Biochemist: What are the target and the starting design?

Structural biologist: The target is a YkgJ family cysteine cluster protein from Actinomycetota, possibly just one domain of it: MPDGGRHDEGDLPAGDFSAWMTEMRGALRGEHGADVPCGGCTACCTSSQFVHIGPDEADTLSHVPAALLFPAPRLPRGHVLLGYDEHGRCPMLVDDTCSIYEHRPRACRTYDCRVFPAAGLGVDDDKPLIARRARRWRFSHPTRADQARHDAVRAAAAYLQEHAGSLPRGAVPSDATKLAVLAVELHEAFLGRDGGTGEATVVEPGPREVQVELGRRW

The binder is a 63-residue minibinder that starts as: MSARLRSYLRQLEELAGMGPEEYQAAAVRDIKKTIDELAEEGSVDEAREFLEAVREYYAEHIR

The two are predicted to dock like this:
């Protein structure tokens, strides 16, 4: 091939960072579902994911064949899991489209792989399709506050990974998704103001401040 | 994996063969993986409780 084009597009707009963060935190608090612009992506549906469905999700439960569900271990009666086939695909994925899209479980409605580039974290090694998709997301930073918040989330994630051995047992999740989410929730402790300009900047809090914030969450 | 746990798994496979084969095979595979994970974590009692919950679920919602 004489010349390959250098304009490989891979990048996907993730949105303005502060707007994304507000939406994702609202979704995590149960205020709404996540609005992830997945388009035709099926990475999370094809990556050997168990999907939890709670007993309060009657709409979802009425649209999934009961034979595909089984009780969730370590959870009360009524909590179930939807599994995956021998190729790691969700059984409700038909012709590369979720056959129950309008009735998706809460877990599917709130999963947002943009959290990985937000925290600067890799996806688990056994999830290469999710990793490939997550690497394509690009946030916009129209304000300095957007950039400072993104840097603060990355700093929080790095801090948690570096200091996991000195933090309370169980306070730092081993799961990459949960770690990235925790970094988002802690990021405000890593924000400060430049004394000269008053502009938002990244700071590292003292260990006690991090431990207080972790204690509020677990 | 204990002999009791293997016996429960065989019973589940027999029950799964009674319904729509496509759906039951997927569920059985996922249930076996879940049981293996619980047993690997060293909790035979949790694996037994899980299998009993599966049997109860199928009795209530499946043939």
């Amino acid at each position: 091939m004489p010349d390959g084009g250098r304009h490989d597009e891979g990048d996907l707009p993730a949105g303005d960072f502060s707007a994304w963060m507000t939406e994702m935190r609202g979704a995590l608090r149960g205020e709404h579902g996540a609005d992830v612009p997945c388009g035709g992506c099926t990475a999370c549906c094809t990556s050997s994911q168990f999907v939890h469905i709670g007993p309060d999700e009657a709409d979802t439960l009425s649209h999934v064949p009961a034979a595909l569900l089984f009780p969730a271990p370590r959870l009360p009666r009524g909590h179930v899991l939807l599994g995956y086939d021998e190729h790691g695909r969700c059984p409700m994925l038909v012709d590369d489209t979720c056959s129950i899209y309008e009735h998706r479980p809460r877990a599917c409605r709130t999963y947002d792989c943009r959290v990985f580039p937000a925290a600067g974290l890799g996806v688990d090694d056994d999830k290469p399709l999710i990793a490939r998709r997550a690497r394509r997301w690009r946030f916009s930073h129209p304000t300095r506050a957007d950039q400072a918040r993104h840097d603060a989330v990355r700093a929080a994630a790095a801090y948690l990974q570096e200091h996991a051995g000195s933090l309370p047992r169980g306070a730092v999740p081993s799961d990459a998704t949960k770690l990235a989410v925790l970094a988002v929730e802690l990021h405000e402790a890593f924000l400060g103001r430049d004394g000269g300009t008053g502009e938002a900047t990244v700071v590292e809090p003292g260990p006690r401040e991090v431990q207080v914030e972790l204690g509020r969450r677990w | 994996m204990s002999a009791r746990l293997r016996s429960y798994l065989r019973q589940l496979e027999e029950l799964a063969g009674m319904g729509p084969e496509e759906y039951q095979a997927a569920a059985v595979r996922d249930i076996k993986k879940t049981i293996d994970e619980l047993a690997e974590e060293g909790s035979v009692d949790e694996a037994r409780e899980f299998l009993e919950a599966v049997r109860e679920y199928y009795a209530e919602h499946i043939r």

Every structure and every verdict on binding here is computed, not measured. The binder's second and third helices cover the target's strand at F70 and P71 and the neighbouring loops. From the second, D30 hydrogen-bonds to the backbone of target Y84. From the third, Y57 does the same with target A66. Binder glutamates pair with the target's R74 and R77.

Biochemist: In which direction does K33I+L38F+Y57W push binding?

Structural biologist: Downward, by prediction, and the binder gets no reliable placement. In the parent sequence, meaning the best design so far, K33 lies against target F50 and Y84, L38 against P73, and Y57 among A66, L69, P71 and V80. Tryptophan may fit that last site poorly, but the three mutations can't be judged separately.

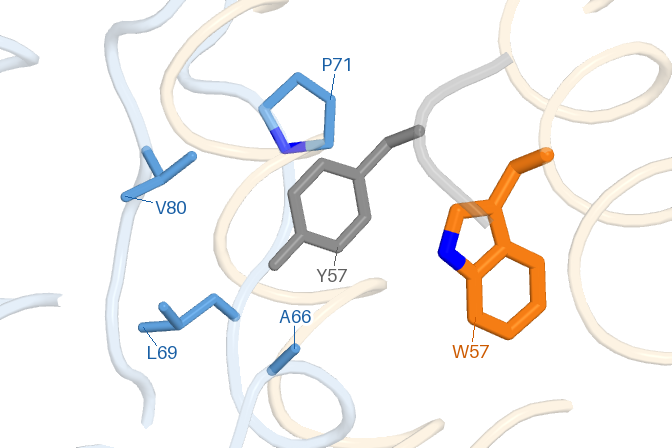
Y57W, overlaid on the parent's pose, near target A66, L69, P71 and V80, with the old side chain gray, the new one orange and target residues blue. Each close-up shows one of several predicted models, with close polar atoms joined by dashes; the description keeps to bonds found in a majority of the models.

Biochemist: Does the K33E variant still hold onto the target as well as before?

Structural biologist: No, it is predicted to hold less well, and its position is uncertain. Lysine can lay its long chain and positive tip against the rings of target F50 and Y84. Glutamate is shorter and negative, probably a poorer partner for aromatic faces.

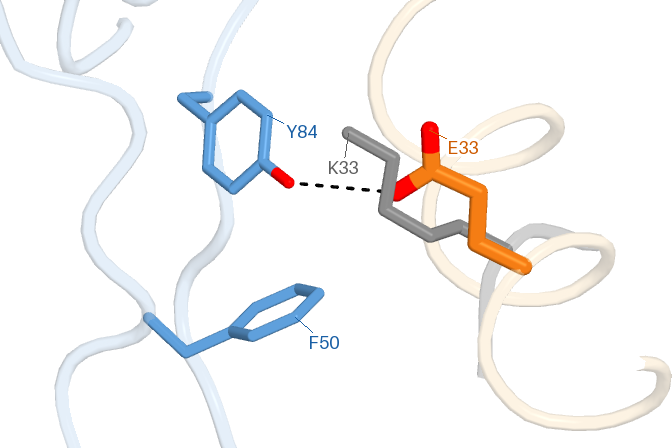
K33E with target F50 and Y84.

Biochemist: Would A53L likely compromise the binder's hold?

Structural biologist: Yes, the prediction is weaker, with no dependable binding mode. The binder's A53 rests against target P71. Leucine's branched end may be awkward there, though without a trustworthy structure that is a guess.

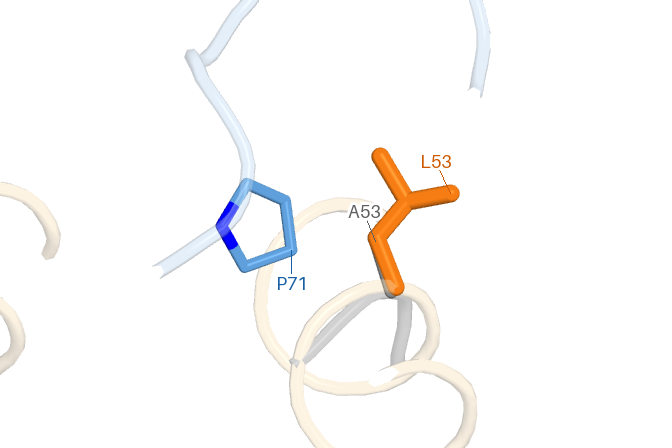
A53L with target P71.

Biochemist: Which way does A26I move binding?

Structural biologist: Sharply upward in the prediction, so it enters the parent sequence. Alanine, on the second helix, only grazes target L68, whereas isoleucine settles against both L68 and D85. Binder R29 lets go of target D85, and K33 of target F50, but filling a gap with hydrophobic surface apparently outweighs that.

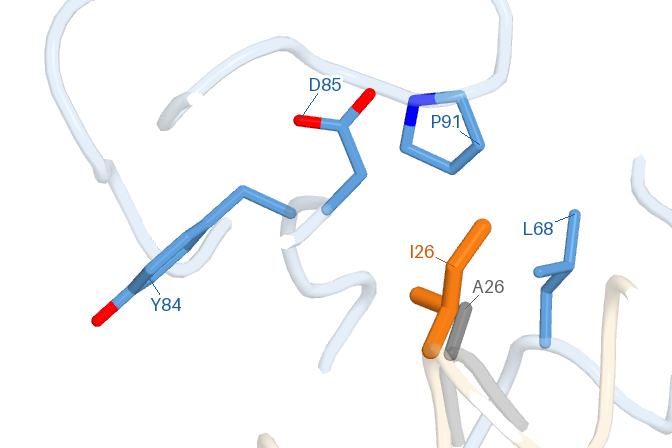
A26I with target L68, Y84, D85 and P91.

Biochemist: With I26E, does the binder hold on as well?

Structural biologist: No, the modelled hold is far weaker, and no convincing complex emerges. Glutamate would replace isoleucine's nonpolar contact with target L68 and put a negative charge beside target D85. Both are plausible penalties.

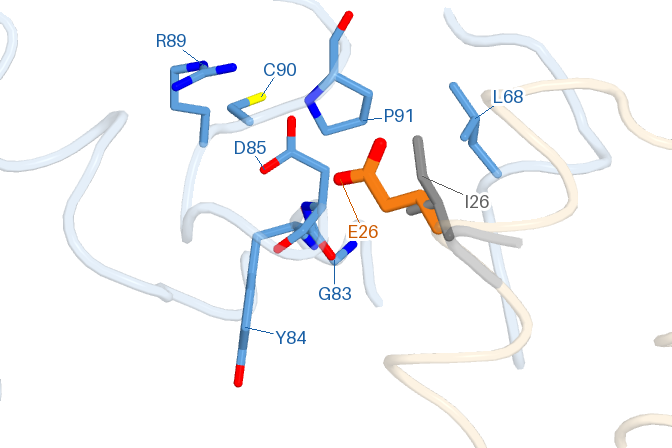
I26E, overlaid on the parent's pose, with target residues including L68, Y84, D85 and P91.

Biochemist: Is Y57G likely to compromise the hold?

Structural biologist: Yes, severely, according to the prediction, which no longer places the binder with confidence. Glycine has no ring to cover target L69, P71 and V80, and no hydroxyl for the A66 backbone. Its flexibility may also loosen the third helix.

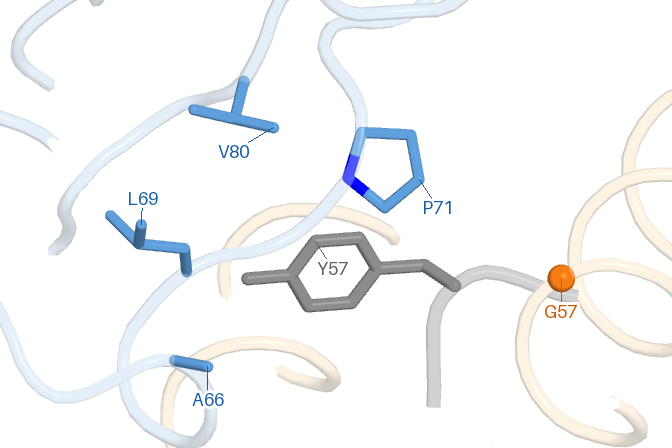
Y57G, overlaid on the parent's pose, with target A66, L69, P71 and V80.

Biochemist: Where does E56F take binding?

Structural biologist: Steeply downward, as computed, and the docking becomes unreliable. The binder's E56 forms a salt bridge with target R77, which phenylalanine cannot do. I can't tell whether the lost charge or the added ring matters more.

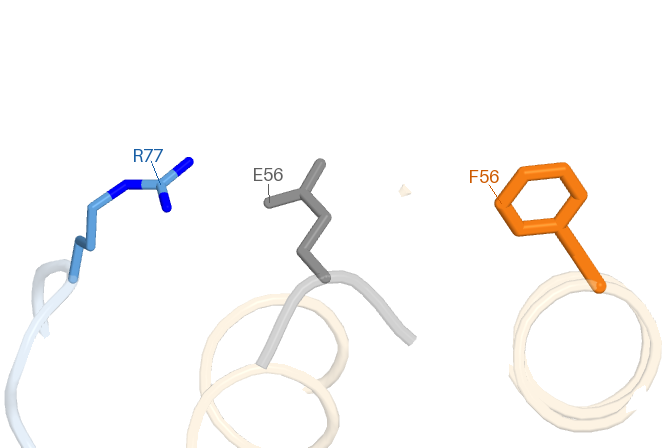
E56F with target R77.

Biochemist: Does the D30N variant keep its hold?

Structural biologist: Yes, and it is predicted to hold better, so N30 is carried forward. Like aspartate, it nestles against target F50, F70 and G83 and hydrogen-bonds to the Y84 backbone. Unchanged contacts can't explain the gain. My inference is that a neutral amide is easier to bury among aromatic rings, with the acidic target residues D85 and E86 nearby.

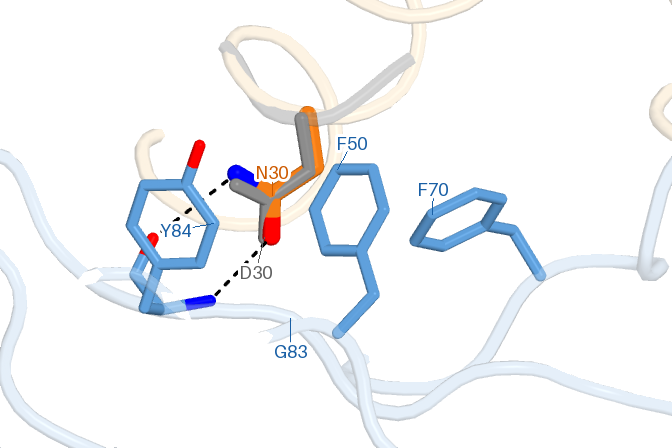
D30N with target F50, F70, G83 and Y84.

Biochemist: Would H61S put the hold at risk?

Structural biologist: Yes, it is expected to weaken it. Histidine and serine both merely brush target A66, but the binder's neighbouring I62 loses its contact with that alanine. Histidine may help position the end of the third helix.

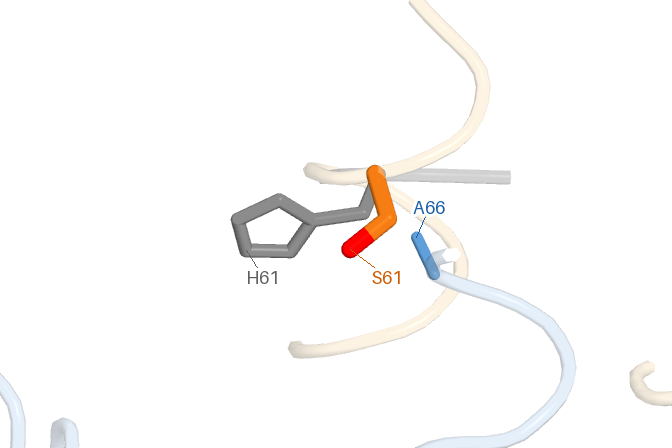
H61S with target A66.

Biochemist: In which direction does T34Y push binding?

Structural biologist: Downward, the prediction says. Threonine touches target P73, while tyrosine also reaches target F50, F70 and L81, and binder K33 regains target F50. However, binder L38 comes away from P73. The big ring may displace its neighbours, so a broader contact need not be a better fit.

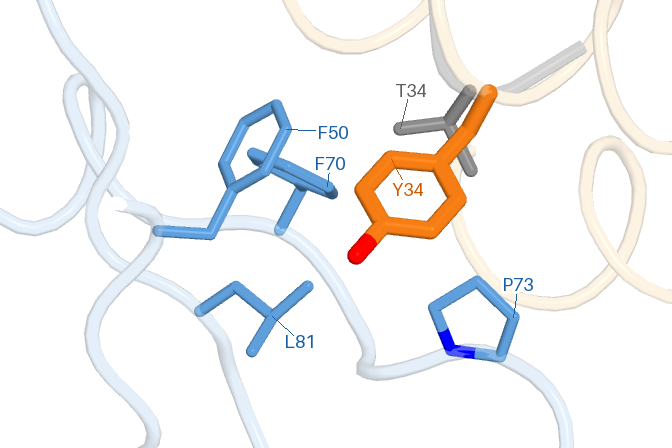
T34Y with target F50, F70, P73 and L81.

Biochemist: Does Y57M hold on as well as the parent sequence?

Structural biologist: No, less well in the model. Methionine keeps target L69, P71 and V80 and adds F70, but gives up A66 and the backbone hydrogen bond. Binder H61 moves against A66, while I62 loses both A66 and A67. Hydrophobic filling alone seems not to replace tyrosine.

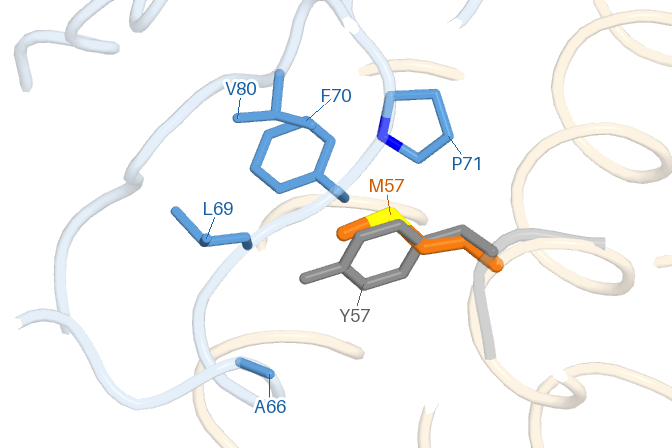
Y57M with target A66, L69, F70, P71 and V80.

Biochemist: Would N30K+F50M+Y57M likely compromise the hold?

Structural biologist: Yes, heavily, by prediction, leaving no credible arrangement. Lysine puts a long, charged chain where N30 meets the target's Y84 backbone, and the binder's own F50 loses the ring that covers target F70 and P73. Y57M is unfavorable alone, but I can't apportion the further loss.

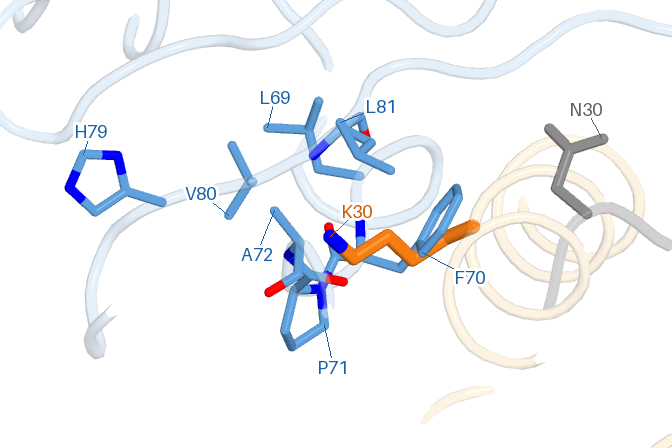
N30K, overlaid on the parent's pose, with target residues including L69, F70, P71, V80 and L81.

Biochemist: Which way does Y23F+L38A+E46Y send binding?

Structural biologist: A long way down, as predicted. Binder F23 keeps target P65 and L68 but loses A67. A38 falls short of target P73, and Y46 leans on target R74 without glutamate's salt bridge. Each mutation gives something up, and any could contribute.

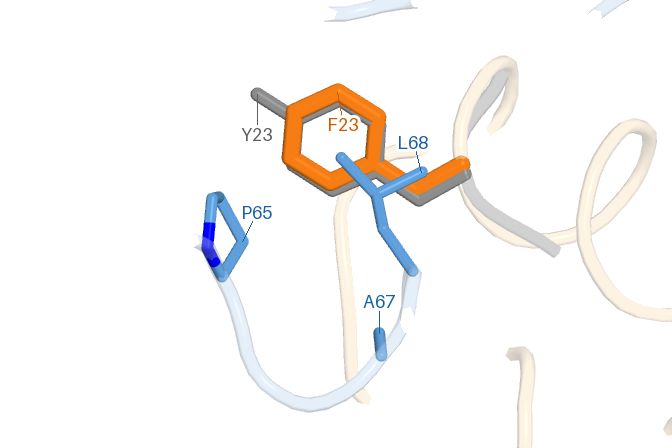
Y23F with target P65, A67 and L68.

Biochemist: Does the G17L+E21P+D36R variant hold on as well as before?

Structural biologist: Yes, and better still in the prediction, so all three join the parent sequence. None of these positions makes lasting contact with the target, before or after. Elsewhere, binder K33 regains target F50, and T34 reaches target F70. The effect is presumably indirect: leucine suits the first helix better than glycine, proline may steady the start of the second, and arginine changes the surface charge. No single one can be credited.

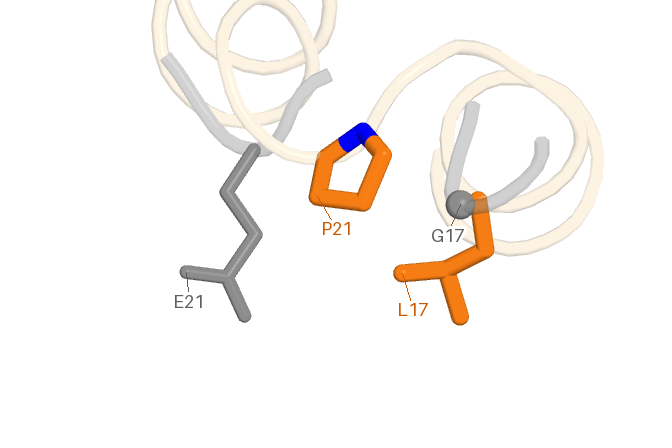
G17L and E21P, with no target residue close enough to draw.

Biochemist: Is Y57F likely to weaken the hold?

Structural biologist: Yes, the computed hold is weaker. The ring stays against target L69, P71 and V80, but the hydrogen bond and the contact with A66 are gone. Binder P20 also leaves target A67, and T34 leaves F70. Since only a hydroxyl is removed, that group probably helps seat the binder.

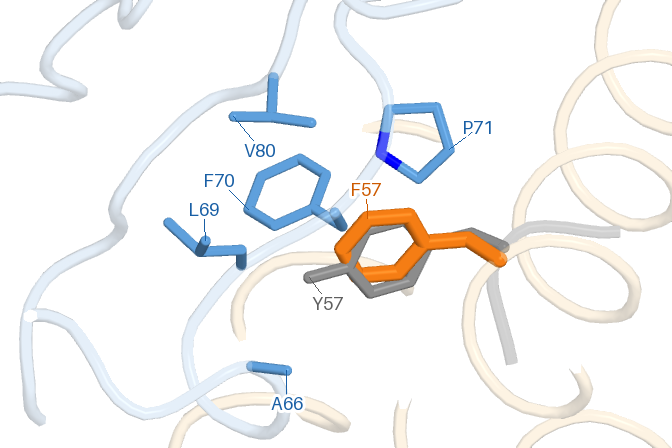
Y57F with target A66, L69, F70, P71 and V80.

Biochemist: In which direction does Y8L+A53E+I62L push binding?

Structural biologist: Nowhere much; predicted binding stays put, and the parent sequence stands. Binder position 8 is away from the target, E53 still meets target P71, and L62 keeps A66 and A67, though T34 loses F70. So position 53 can take something larger than alanine, at least in this company. The earlier result with leucine may reflect its shape or the different parent sequence.

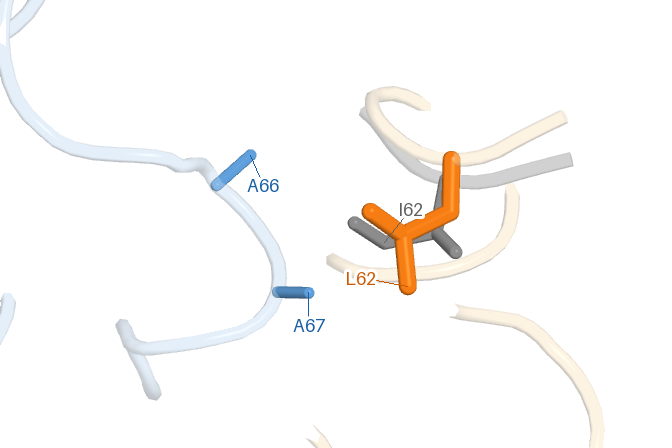
I62L with target A66 and A67.

Biochemist: Does the L38W variant still hold on as well?

Structural biologist: Yes, about equally well by prediction, and the parent sequence keeps leucine. Tryptophan retains target P73 and extends to R74. There seems to be room for a large ring here, but no clear reward.

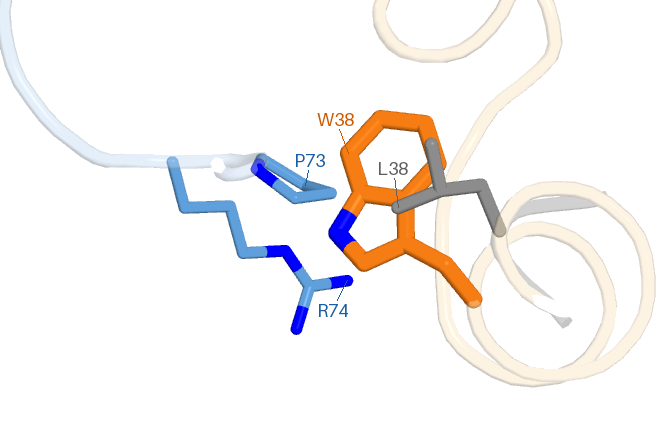
L38W with target P73 and R74.

Biochemist: Would Y23F+R29H+H61F likely compromise the hold?

Structural biologist: Yes, the predicted loss is large, and the binder's placement is doubtful. In the parent sequence, Y23 covers target P65, A67 and L68, R29 lies against the acidic E86, and H61 skims A66. The variant removes a hydroxyl, a positive charge and a polar ring. Both variants containing Y23F fare much worse, but neither isolates it.

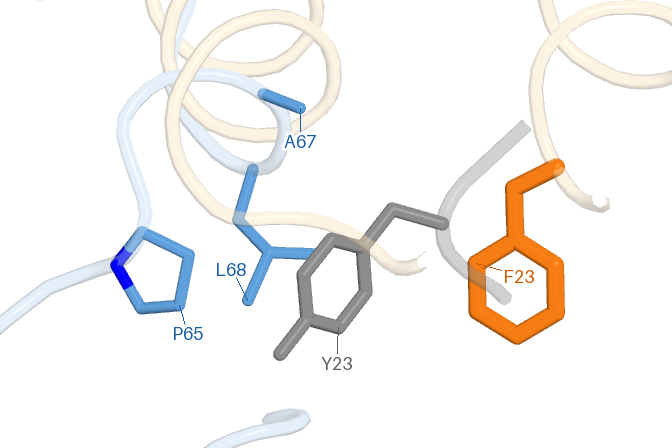
Y23F, overlaid on the parent's pose, with target P65, A67 and L68.

Biochemist: Which design comes out best overall?

Structural biologist: The one with G17L+E21P+A26I+D30N+D36R, which has a confidently modelled interface and is predicted to bind far better than the start: MSARLRSYLRQLEELALMGPPEYQAIAVRNIKKTIRELAEEGSVDEAREFLEAVREYYAEHIR

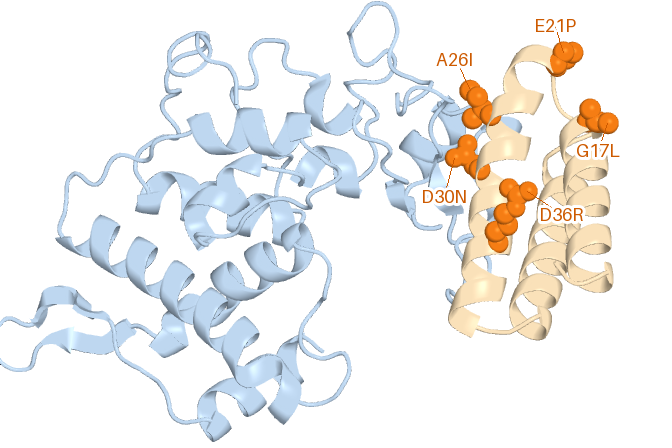
The final complex, with the target pale blue, the binder pale orange and side chains that differ from the start as orange spheres.

Biochemist: So what does this target want from a binder?

Structural biologist: The predictions favor a hydrophobic isoleucine at binder position 26, against target L68, and a neutral asparagine at 30, bonded to the target's Y84 backbone. At 57 they favor tyrosine, whose ring covers target L69, P71 and V80 while its hydroxyl reaches the A66 backbone.

Around these, the best design keeps K33 against target F50 and Y84, and Y23 against P65, A67 and L68. Its I31, T34, L38, F50, A53 and V54 cover the target's F70, P71 and P73. Glutamates at 41, 46 and 60 pair with target R74 and R77, and E56 stays, although its salt bridge is absent from the final model. Changes away from the interface can also help.

The predictions disfavor negative charge at binder positions 26, 30 and 33, tyrosine at 34, leucine at 53, phenylalanine at 56, serine at 61, and every replacement tried for Y57.